The target is a TfoX/Sxy family protein from a Chloroflexota bacterium, and the sequence shown may be only one domain of it. The binder is a nanobody, a single antibody domain that reaches its target mainly through three loops, CDR1, CDR2 and CDR3. Everything here, structures and outcomes alike, comes from computer prediction; no binding has been measured at the bench.

Target sequence: MPSQKIKAKSEKPKRAMPAFTKAPEEMVSLFERAMKDFPMAEMRKMFGYPAAFVNGNMFTGLFQEEMFLRLSDEDRAAIRKEYGTPLFEPMPGRPMRGYVLVPKYVRNSPKLLHMWLMKGMEYCKSLPAKVKRGRKSS
Starting nanobody: EVQLVESGGGLVQPGGSLRLSCAASGYTFSELVMGWYRQAPGKGREFVAAIDTDGGTLYADSVKGRFTISRDNSKNTVYLQMNSLRAEDTAVYYCAALEPGDFDILYWGQGTQVTVSS

Structure prediction before any mutation:
């Protein structure tokens, strides 16, 4: 019987958006407290999740049970080498370029979290300002 | 430039139903994540529902089980079927769109009023 095998499906769906789930209250509280040290950041809700922007560029936010962070290539390599943290992939198979998940060890340490958030914010401040795209009624 | 135009709002009694539509133009619709937000008088804009490019959905807890988001890529349209409406659902409903790799809302519609009153 040379036909295809059906009993063993090892291949994952190509692009399944994971179920959006509400961020845990403790993660929201942690994020809001951390952002008090970043008054220049613009806070937005991205499909129900809090996120922070500087000059129109998103540098950090929450997704499901995780916190993500945008970093320079050097800082992204450093945090991944130090903690082994994965890239941020809100849509499986499509990692967001420049984004990583903030490791639990980092987000549970106020000093480490602040330091990495500063690195992310400063990197995103160095980028060209991002003009909000699309139509806006005035 | 993407334009989003909502329709289907109106006055309805508690327990009633409405179907909102949002027609998109000026972009490849099948590549957009679509969603609905609402803003009640005196409150901030809150998330209601989202549907991704592959049909996966997310709902705010306050509407889960009563509202259904869907899309028809052949008509470049996203829908919000609202059932079992309550007075607290009264709001201006906004269509929103983003590109999945950007995780940023690129476009907003102008809004459509939904009023639930006896």
């Amino acid at each position: 019987m040379p036909s295809q095998k059906i009993k063993a499906k090892s291949e994952k769906p190509k692009r399944a958006m994971p179920a959006f789930t509400k961020a845990p209250e403790e993660m929201v509280s942690l994020f809001e407290r951390a952002m008090k040290d970043f008054p220049m950041a613009e806070m937005r809700k991205m499909f129900g999740y809090p996120a922070a922007f500087v000059n129109g560029n998103m540098f950090t936010g929450l997704f499901q049970e995780e916190m993500f962070l945008r970093l320079s290539d050097e800082d992204r390599a450093a945090i991944r080498k130090e903690y082994g943290t994965p890239l941020f992939e809100p849509m499986p198979g499509r990692p967001m370029r420049g984004y990583v998940l903030v490791p639990k060890y980092v987000r549970n340490s106020p000093k480490l979290l602040h330091m990495w958030l500063m690195k992310g914010m400063e990197y995103c401040k160095s980028l060209p300002a991002k003009v909000k795209r699309g139509r806006k009624s005035s | 430039e993407v334009q989003l135009v909502e329709s289907g709002g109106g006055l309805v009694q508690p327990g009633g139903s409405l179907r909102l539509s949002c027609a998109a133009s000026g972009y490849t619709f099948s590549e957009l994540v679509m969603g609905w937000y609402r803003q009640a008088p005196g409150k901030g804009r809150e998330f209601v529902a989202a549907i991704d490019t592959d049909g996966g959905t997310l709902y705010a807890d306050s509407v889960k089980g009563r509202f259904t988001i869907s899309r028809d890529n052949s008509k470049n349209t996203v829908y919000l079927q609202m059932n079992s409406l309550r007075a607290e659902d009264t709001a201006v409903y906004y269509c929103a769109a983003l590109e999945p790799g950007d995780f940023d809302i690129l476009y907003w519609g102008q809004g459509t009023q939904v009023t639930v009153s006896s």

Residues are numbered sequentially along each chain, not by an antibody scheme. Both chains have an F47, so watch which one is meant.

In the starting model, the target's F47 sits at the centre. The binder's V33 (CDR1), A50 (CDR2), L98 (CDR3) and framework residues Y37 and F47 all pack against it. Beside this cluster, F103 of CDR3 reaches a greasy patch made of the target's M46, M58, F63, F68 and M96. L58 of CDR2 covers the target's F20, and D102 of CDR3 forms a salt bridge with its K130.

Each variant below is built on the incumbent, the best design so far, and replaces it only if it is predicted to do better.

## Variant 1: V33F

Problem: V33 in CDR1 packs on the target's F47. Is V33F likely to strengthen binding?

Solution: Yes, likely, and by a large predicted margin; V33F becomes the incumbent. F33 packs on the target's F20, F47 and F63. The pose shifts, and D52 now hydrogen-bonds to the backbone of F20. Probably the larger aromatic ring fills more of this greasy surface than valine could.

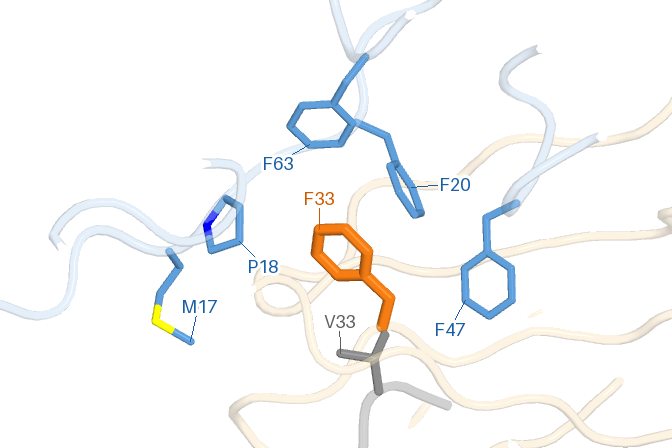
Close-up of V33F, with the old side chain in gray, the new one in orange and target residues, including F20, F47 and F63, in blue. Each close-up shows one of several predicted models, with close polar atoms joined by dashes; the discussion ignores those that don't recur across predictions.

## Variant 2: G101V

Problem: G101, in CDR3, lies near the target's R94 and M96 but makes little contact with them. I'd welcome your opinion on whether G101V pushes the affinity of the binder up or down.

Solution: Down, and far down, by prediction; the incumbent stays. The model finds no placement it trusts, so there are no new contacts to read. One possible reason is that valine puts a greasy side chain beside the charged R94.

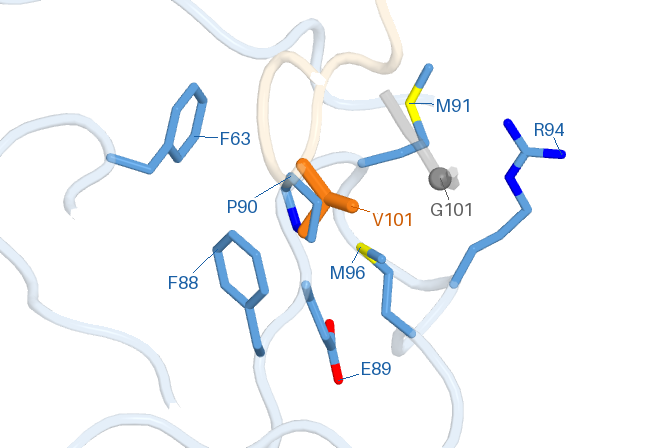
Close-up of G101V laid onto the earlier design's pose, with target residues including P90, M91, R94 and M96.

## Variant 3: M34I and D104T

Problem: M34 in CDR1 only grazes the target's F47. D104 in CDR3 now packs on M58 and M96 and forms a salt bridge with K130. Explain whether the M34I, D104T variant gains or loses affinity for the target compared with the incumbent.

Solution: It is predicted to lose affinity, heavily, and the incumbent stays. No reliable pose emerges. Threonine has no charge to offer K130, which may explain part of the loss, but the two edits cannot be separated.

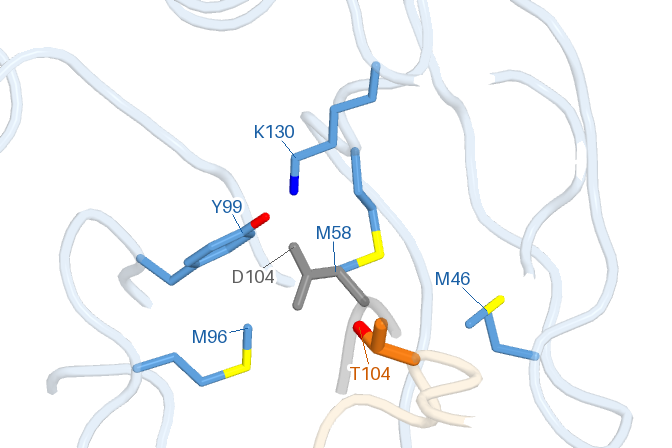
Close-up of D104T laid onto the earlier design's pose, with target residues including M58, M96 and K130.

## Variant 4: F103I and I105F

Problem: Both edits are in CDR3. F103 packs on the target's M46, M58, F63, F68, F88, P90 and M96, while I105 just brushes M46. True or false: compared with the incumbent, F103I with I105F changes binding to the target very little.

Solution: False; predicted binding plainly deteriorates, and the incumbent stays. I103 keeps only F88, P90 and M96. F105 turns to K132 and R133, and E99 loses its salt bridge with R94. Isoleucine, smaller and not aromatic, probably fills the greasy patch less well, though I105F may share the blame.

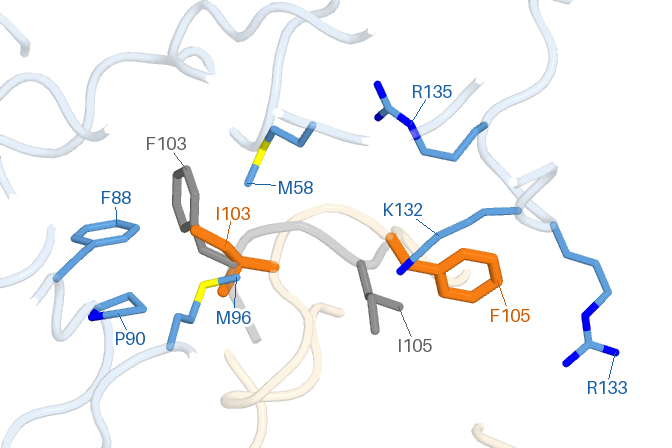
Close-up of F103I and I105F, with target residues including F88, P90, M96, K132 and R133.

## Variant 5: E99D and G101P

Problem: E99 in CDR3 forms a salt bridge with the target's R94, and G101 sits close to R94 and M96. Does E99D with G101P improve binding to the target?

Solution: No, it is expected to make binding much worse, and the incumbent stays. The predicted pose is too uncertain to interpret. Proline is rigid where glycine is flexible, so the loop may no longer take its shape; the shorter acid at 99 could matter too.

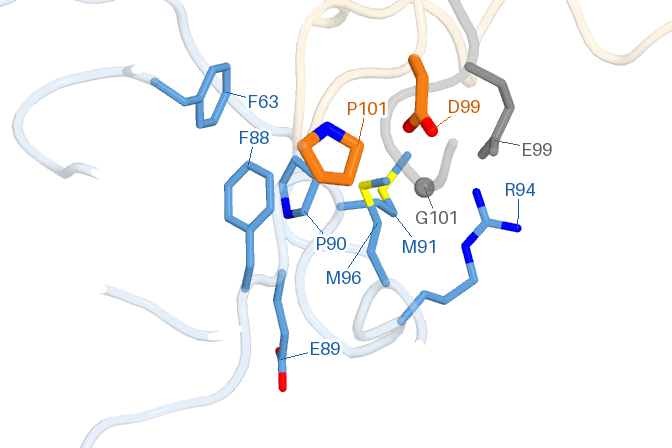
Close-up of E99D and G101P laid onto the earlier design's pose, with target residues including P90, M91, R94 and M96.

## Variant 6: L58F and L106Y

Problem: L58 in CDR2 packs on the target's F20, K22 and Y49. L106 in CDR3 packs on M46 and F47. Can L58F with L106Y be regarded as beneficial for engagement of the target?

Solution: No, it is predicted to be strongly detrimental, and the incumbent stays. The model cannot settle on a pose. Both edits swap leucine for a bulkier aromatic, and perhaps one or both pockets lack the room.

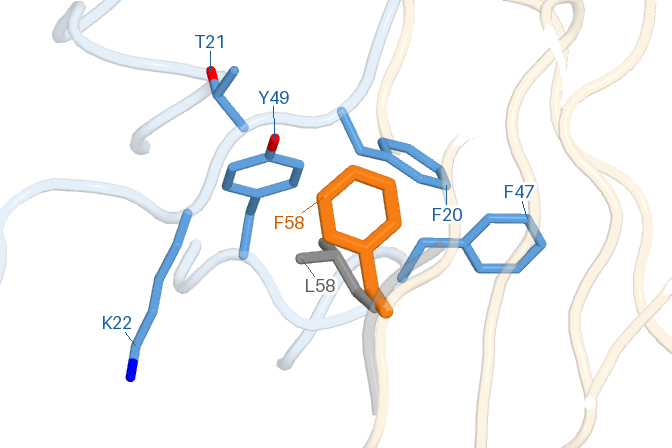
Close-up of L58F laid onto the earlier design's pose, with target residues F20, T21, K22, F47 and Y49.

## Variant 7: L98F and F103G

Problem: In CDR3, L98 packs on the target's F47, and F103 fills the greasy patch from M46 to M96. Is L98F with F103G likely to strengthen binding?

Solution: No, it probably weakens it, by a large margin, and the incumbent stays. No dependable pose remains. Glycine has no side chain to fill the patch, a likely cost, though L98F may add its own.

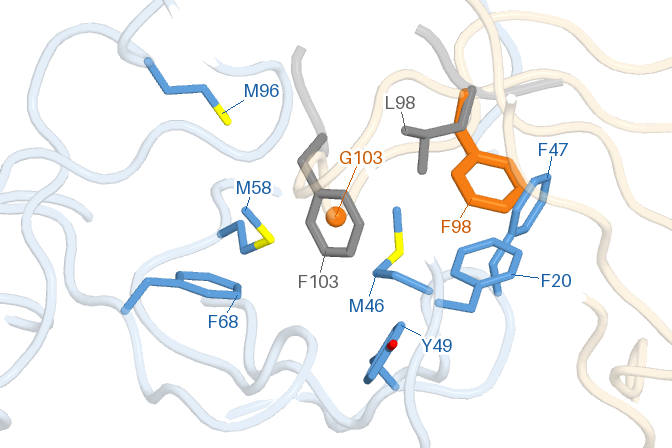
Close-up of L98F and F103G laid onto the earlier design's pose, with target residues including M46, F47, M58, F68 and M96.

## Variant 8: A96S

Problem: A96, at the start of CDR3, packs on the target's F47. I'd welcome your opinion on whether A96S pushes the affinity of the binder up or down.

Solution: Neither direction, it seems, from the prediction; the incumbent stays. S96 packs on F47 just as A96 did. The two side chains are close in size, which probably explains the tie.

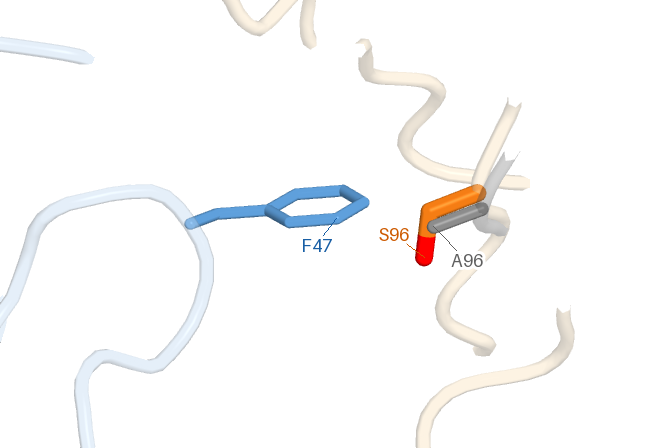
Close-up of A96S beside the target's F47.

## Variant 9: G101V and F103W

Problem: G101V returns, now joined by F103W. G101 still lies near the target's R94 and M96, and F103 still fills the greasy patch. Explain whether this variant gains or loses affinity for the target compared with the incumbent.

Solution: It loses affinity, by a wide predicted margin, and the incumbent stays. Again the pose cannot be trusted. G101V alone fared just as badly, so this result says little about tryptophan at 103.

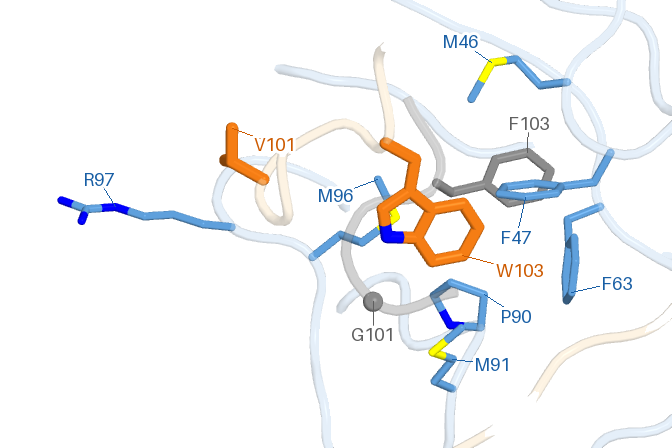
Close-up of G101V and F103W, with target residues including M46, F47, F63, M91 and M96.

## Variant 10: A50S and L98A

Problem: A50 in CDR2 packs on the target's F20 and F47, and L98 in CDR3 packs on F47. True or false: compared with the incumbent, A50S with L98A changes binding to the target very little.

Solution: False; predicted binding improves by a large margin, and both edits join the incumbent. S50 keeps its packing and adds a hydrogen bond to the backbone of F47. A98 still touches F47, and F103 now packs there too. E99 loses its salt bridge with R94, evidently an affordable loss. The new hydrogen bond and the slimmer residue at 98 may both help; their shares are unknown.

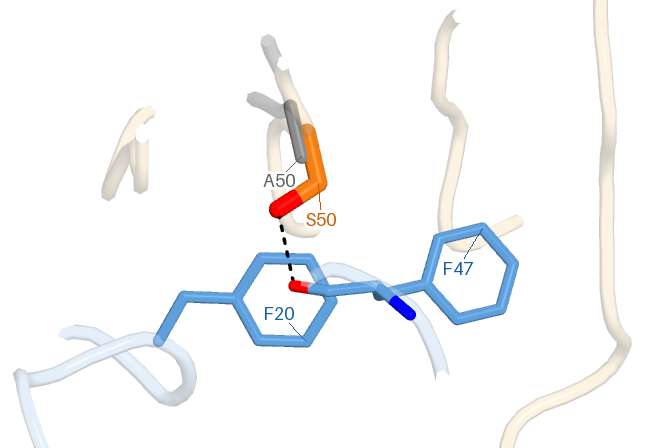
Close-up of A50S, with the target's F20 and F47.

## Variant 11: D104E and L106P

Problem: In CDR3, D104 packs on the target's M58 and M96 and hydrogen-bonds to Y99, while L106 packs on M46 and F47. Does D104E with L106P improve binding to the target?

Solution: No, it is predicted to make binding much worse, and the incumbent stays. No trustworthy pose results. Glutamate keeps the charge but is longer, and proline stiffens the loop; either could be the cause.

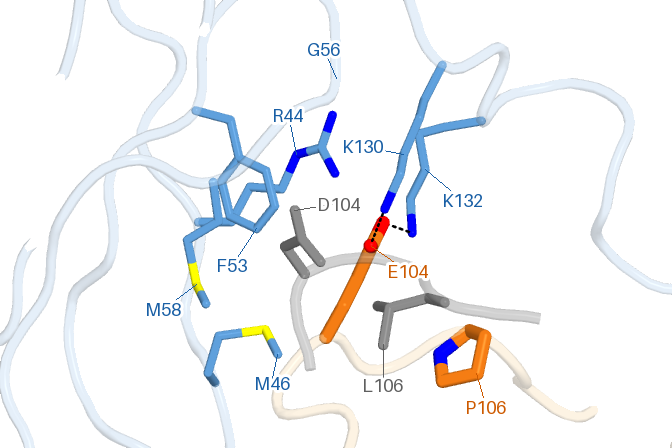
Close-up of D104E and L106P, with target residues including M46, M58 and K130.

## Variant 12: L58Y

Problem: L58 in CDR2 packs on the target's F20, T21, K22 and Y49. Can L58Y be regarded as beneficial for engagement of the target?

Solution: No, it is detrimental by prediction, and severely so; the incumbent stays. The pose is lost. This edit stands alone, so the fault lies with tyrosine at 58, probably because it is too bulky for leucine's place.

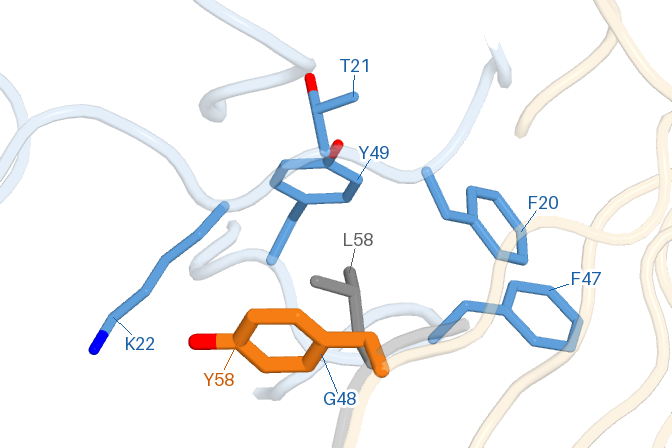
Close-up of L58Y laid onto the earlier design's pose, with target residues including F20, T21, K22 and Y49.

## Variant 13: G56Y and F103S

Problem: G56 in CDR2 skims the target's P18 and F20. F103 in CDR3 packs on M46, F47, F63 and M96. Is G56Y with F103S likely to strengthen binding?

Solution: No, it probably weakens it greatly, and the incumbent stays. The model offers no firm pose. Serine is small and polar, a poor match for a greasy patch, but G56Y may also contribute.

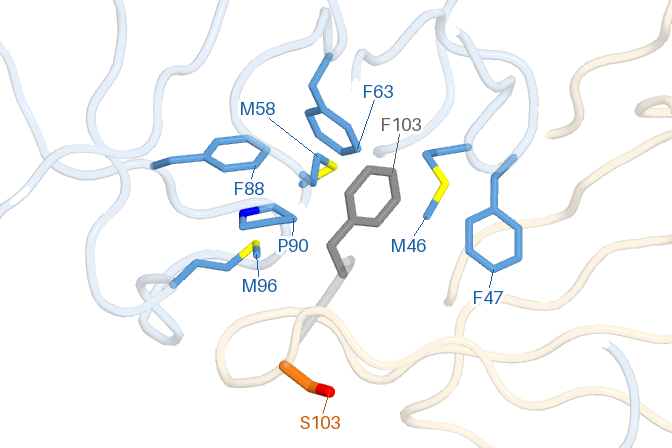
Close-up of F103S laid onto the earlier design's pose, with target residues including M46, F47, F63 and M96.

## Variant 14: D54S and G101Q

Problem: D54 in CDR2 lies near the target's A16 without really engaging it. G101 in CDR3 sits by R94, P95 and M96. I'd welcome your opinion on whether D54S with G101Q pushes the affinity of the binder up or down.

Solution: Up, plainly, by prediction, and both edits join the incumbent. Q101 packs on R94, while S54 still makes only slight contact. Some hydrogen bonds are lost elsewhere, including one from Y27 to R94. Glutamine's polar side chain probably suits the charged R94 better than valine's, though D54S may share the credit.

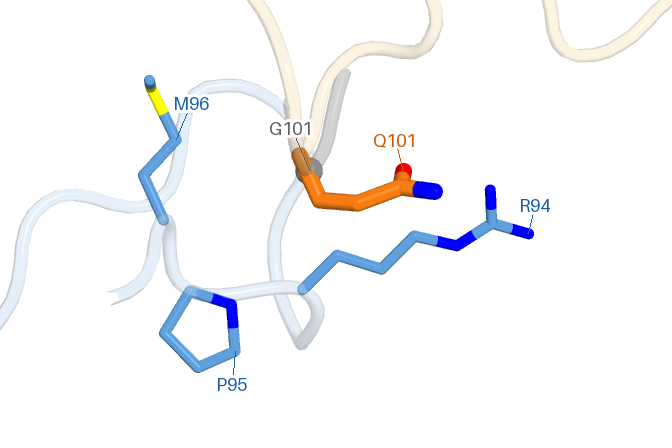
Close-up of G101Q, with the target's R94, P95 and M96.

## Variant 15: G35Q

Problem: G35 in CDR1 comes close to the target's F47 but hardly touches it. Explain whether the G35Q variant gains or loses affinity for the target compared with the incumbent.

Solution: It loses affinity, badly, in the prediction, and the incumbent stays. No clear pose survives. Glutamine is long and polar, and there is probably no space for it in this crowded spot.

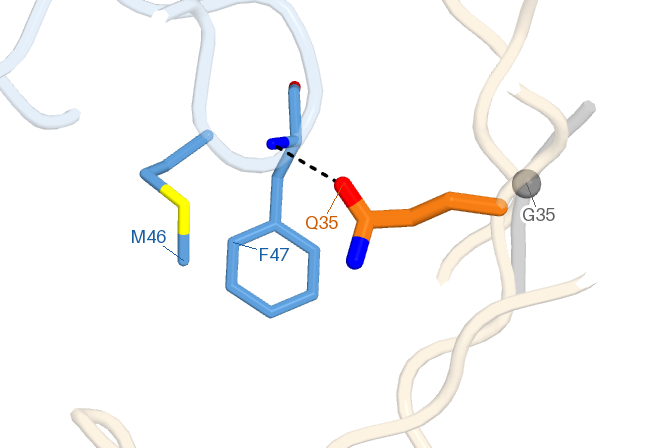
Close-up of G35Q, with the target's M46 and F47.

## Variant 16: G35V and D52L

Problem: G35 is edited again, this time to valine. D52 in CDR2 packs on the target's A19 and F20 and hydrogen-bonds to their backbone. True or false: compared with the incumbent, G35V with D52L changes binding to the target very little.

Solution: False; predicted binding deteriorates sharply, and the incumbent stays. V35 packs on F47 and L52 on F20 and F63, but the hydrogen bonds from D52 are gone, as is the one from Y37 to the backbone of F47. Leucine cannot replace those bonds, a likely part of the loss; G35V may be another.

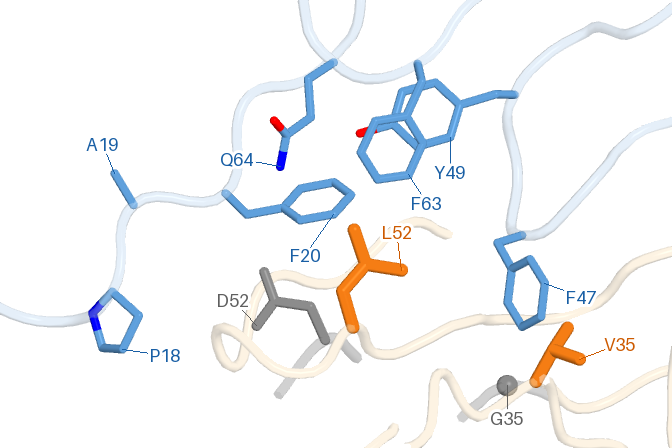
Close-up of G35V and D52L, with target residues including A19, F20, F47 and F63.

## What this target wants

The best design overall is variant 14, which carries V33F, A50S, D54S, L98A and G101Q. It is predicted to bind far better than the starting nanobody.

Final nanobody: EVQLVESGGGLVQPGGSLRLSCAASGYTFSELFMGWYRQAPGKGREFVASIDTSGGTLYADSVKGRFTISRDNSKNTVYLQMNSLRAEDTAVYYCAAAEPQDFDILYWGQGTQVTVSS

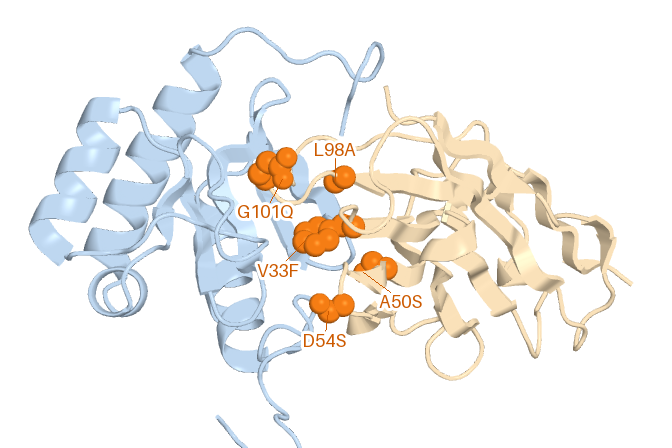
The whole final complex, with the target in pale blue, the binder in pale orange and the side chains that differ from the start as orange spheres.

The predictions favor a binder that surrounds the target's F47 with side chains of carefully chosen size. Position 33 wants a large aromatic, the clearest single gain. Positions 50 and 98 do well with small residues, serine and alanine, though these were tried only together. Position 96 accepts alanine or serine equally.

Position 58 should stay leucine: tyrosine fails alone, and phenylalanine fails in company. Position 35 is best left as glycine. Position 103 should probably stay phenylalanine to fill the greasy patch, since every replacement came out worse, though always alongside another edit.

Around the rim, polarity matters. D52 appears valuable for its hydrogen bonds to the backbone of A19 and F20, and D104 for its salt bridge with K130, though neither was tested alone. Near R94, position 101 tolerates polar glutamine but not greasy valine. What to avoid, then, is added bulk at 35 and 58, valine at 101 and, more tentatively, proline in CDR3.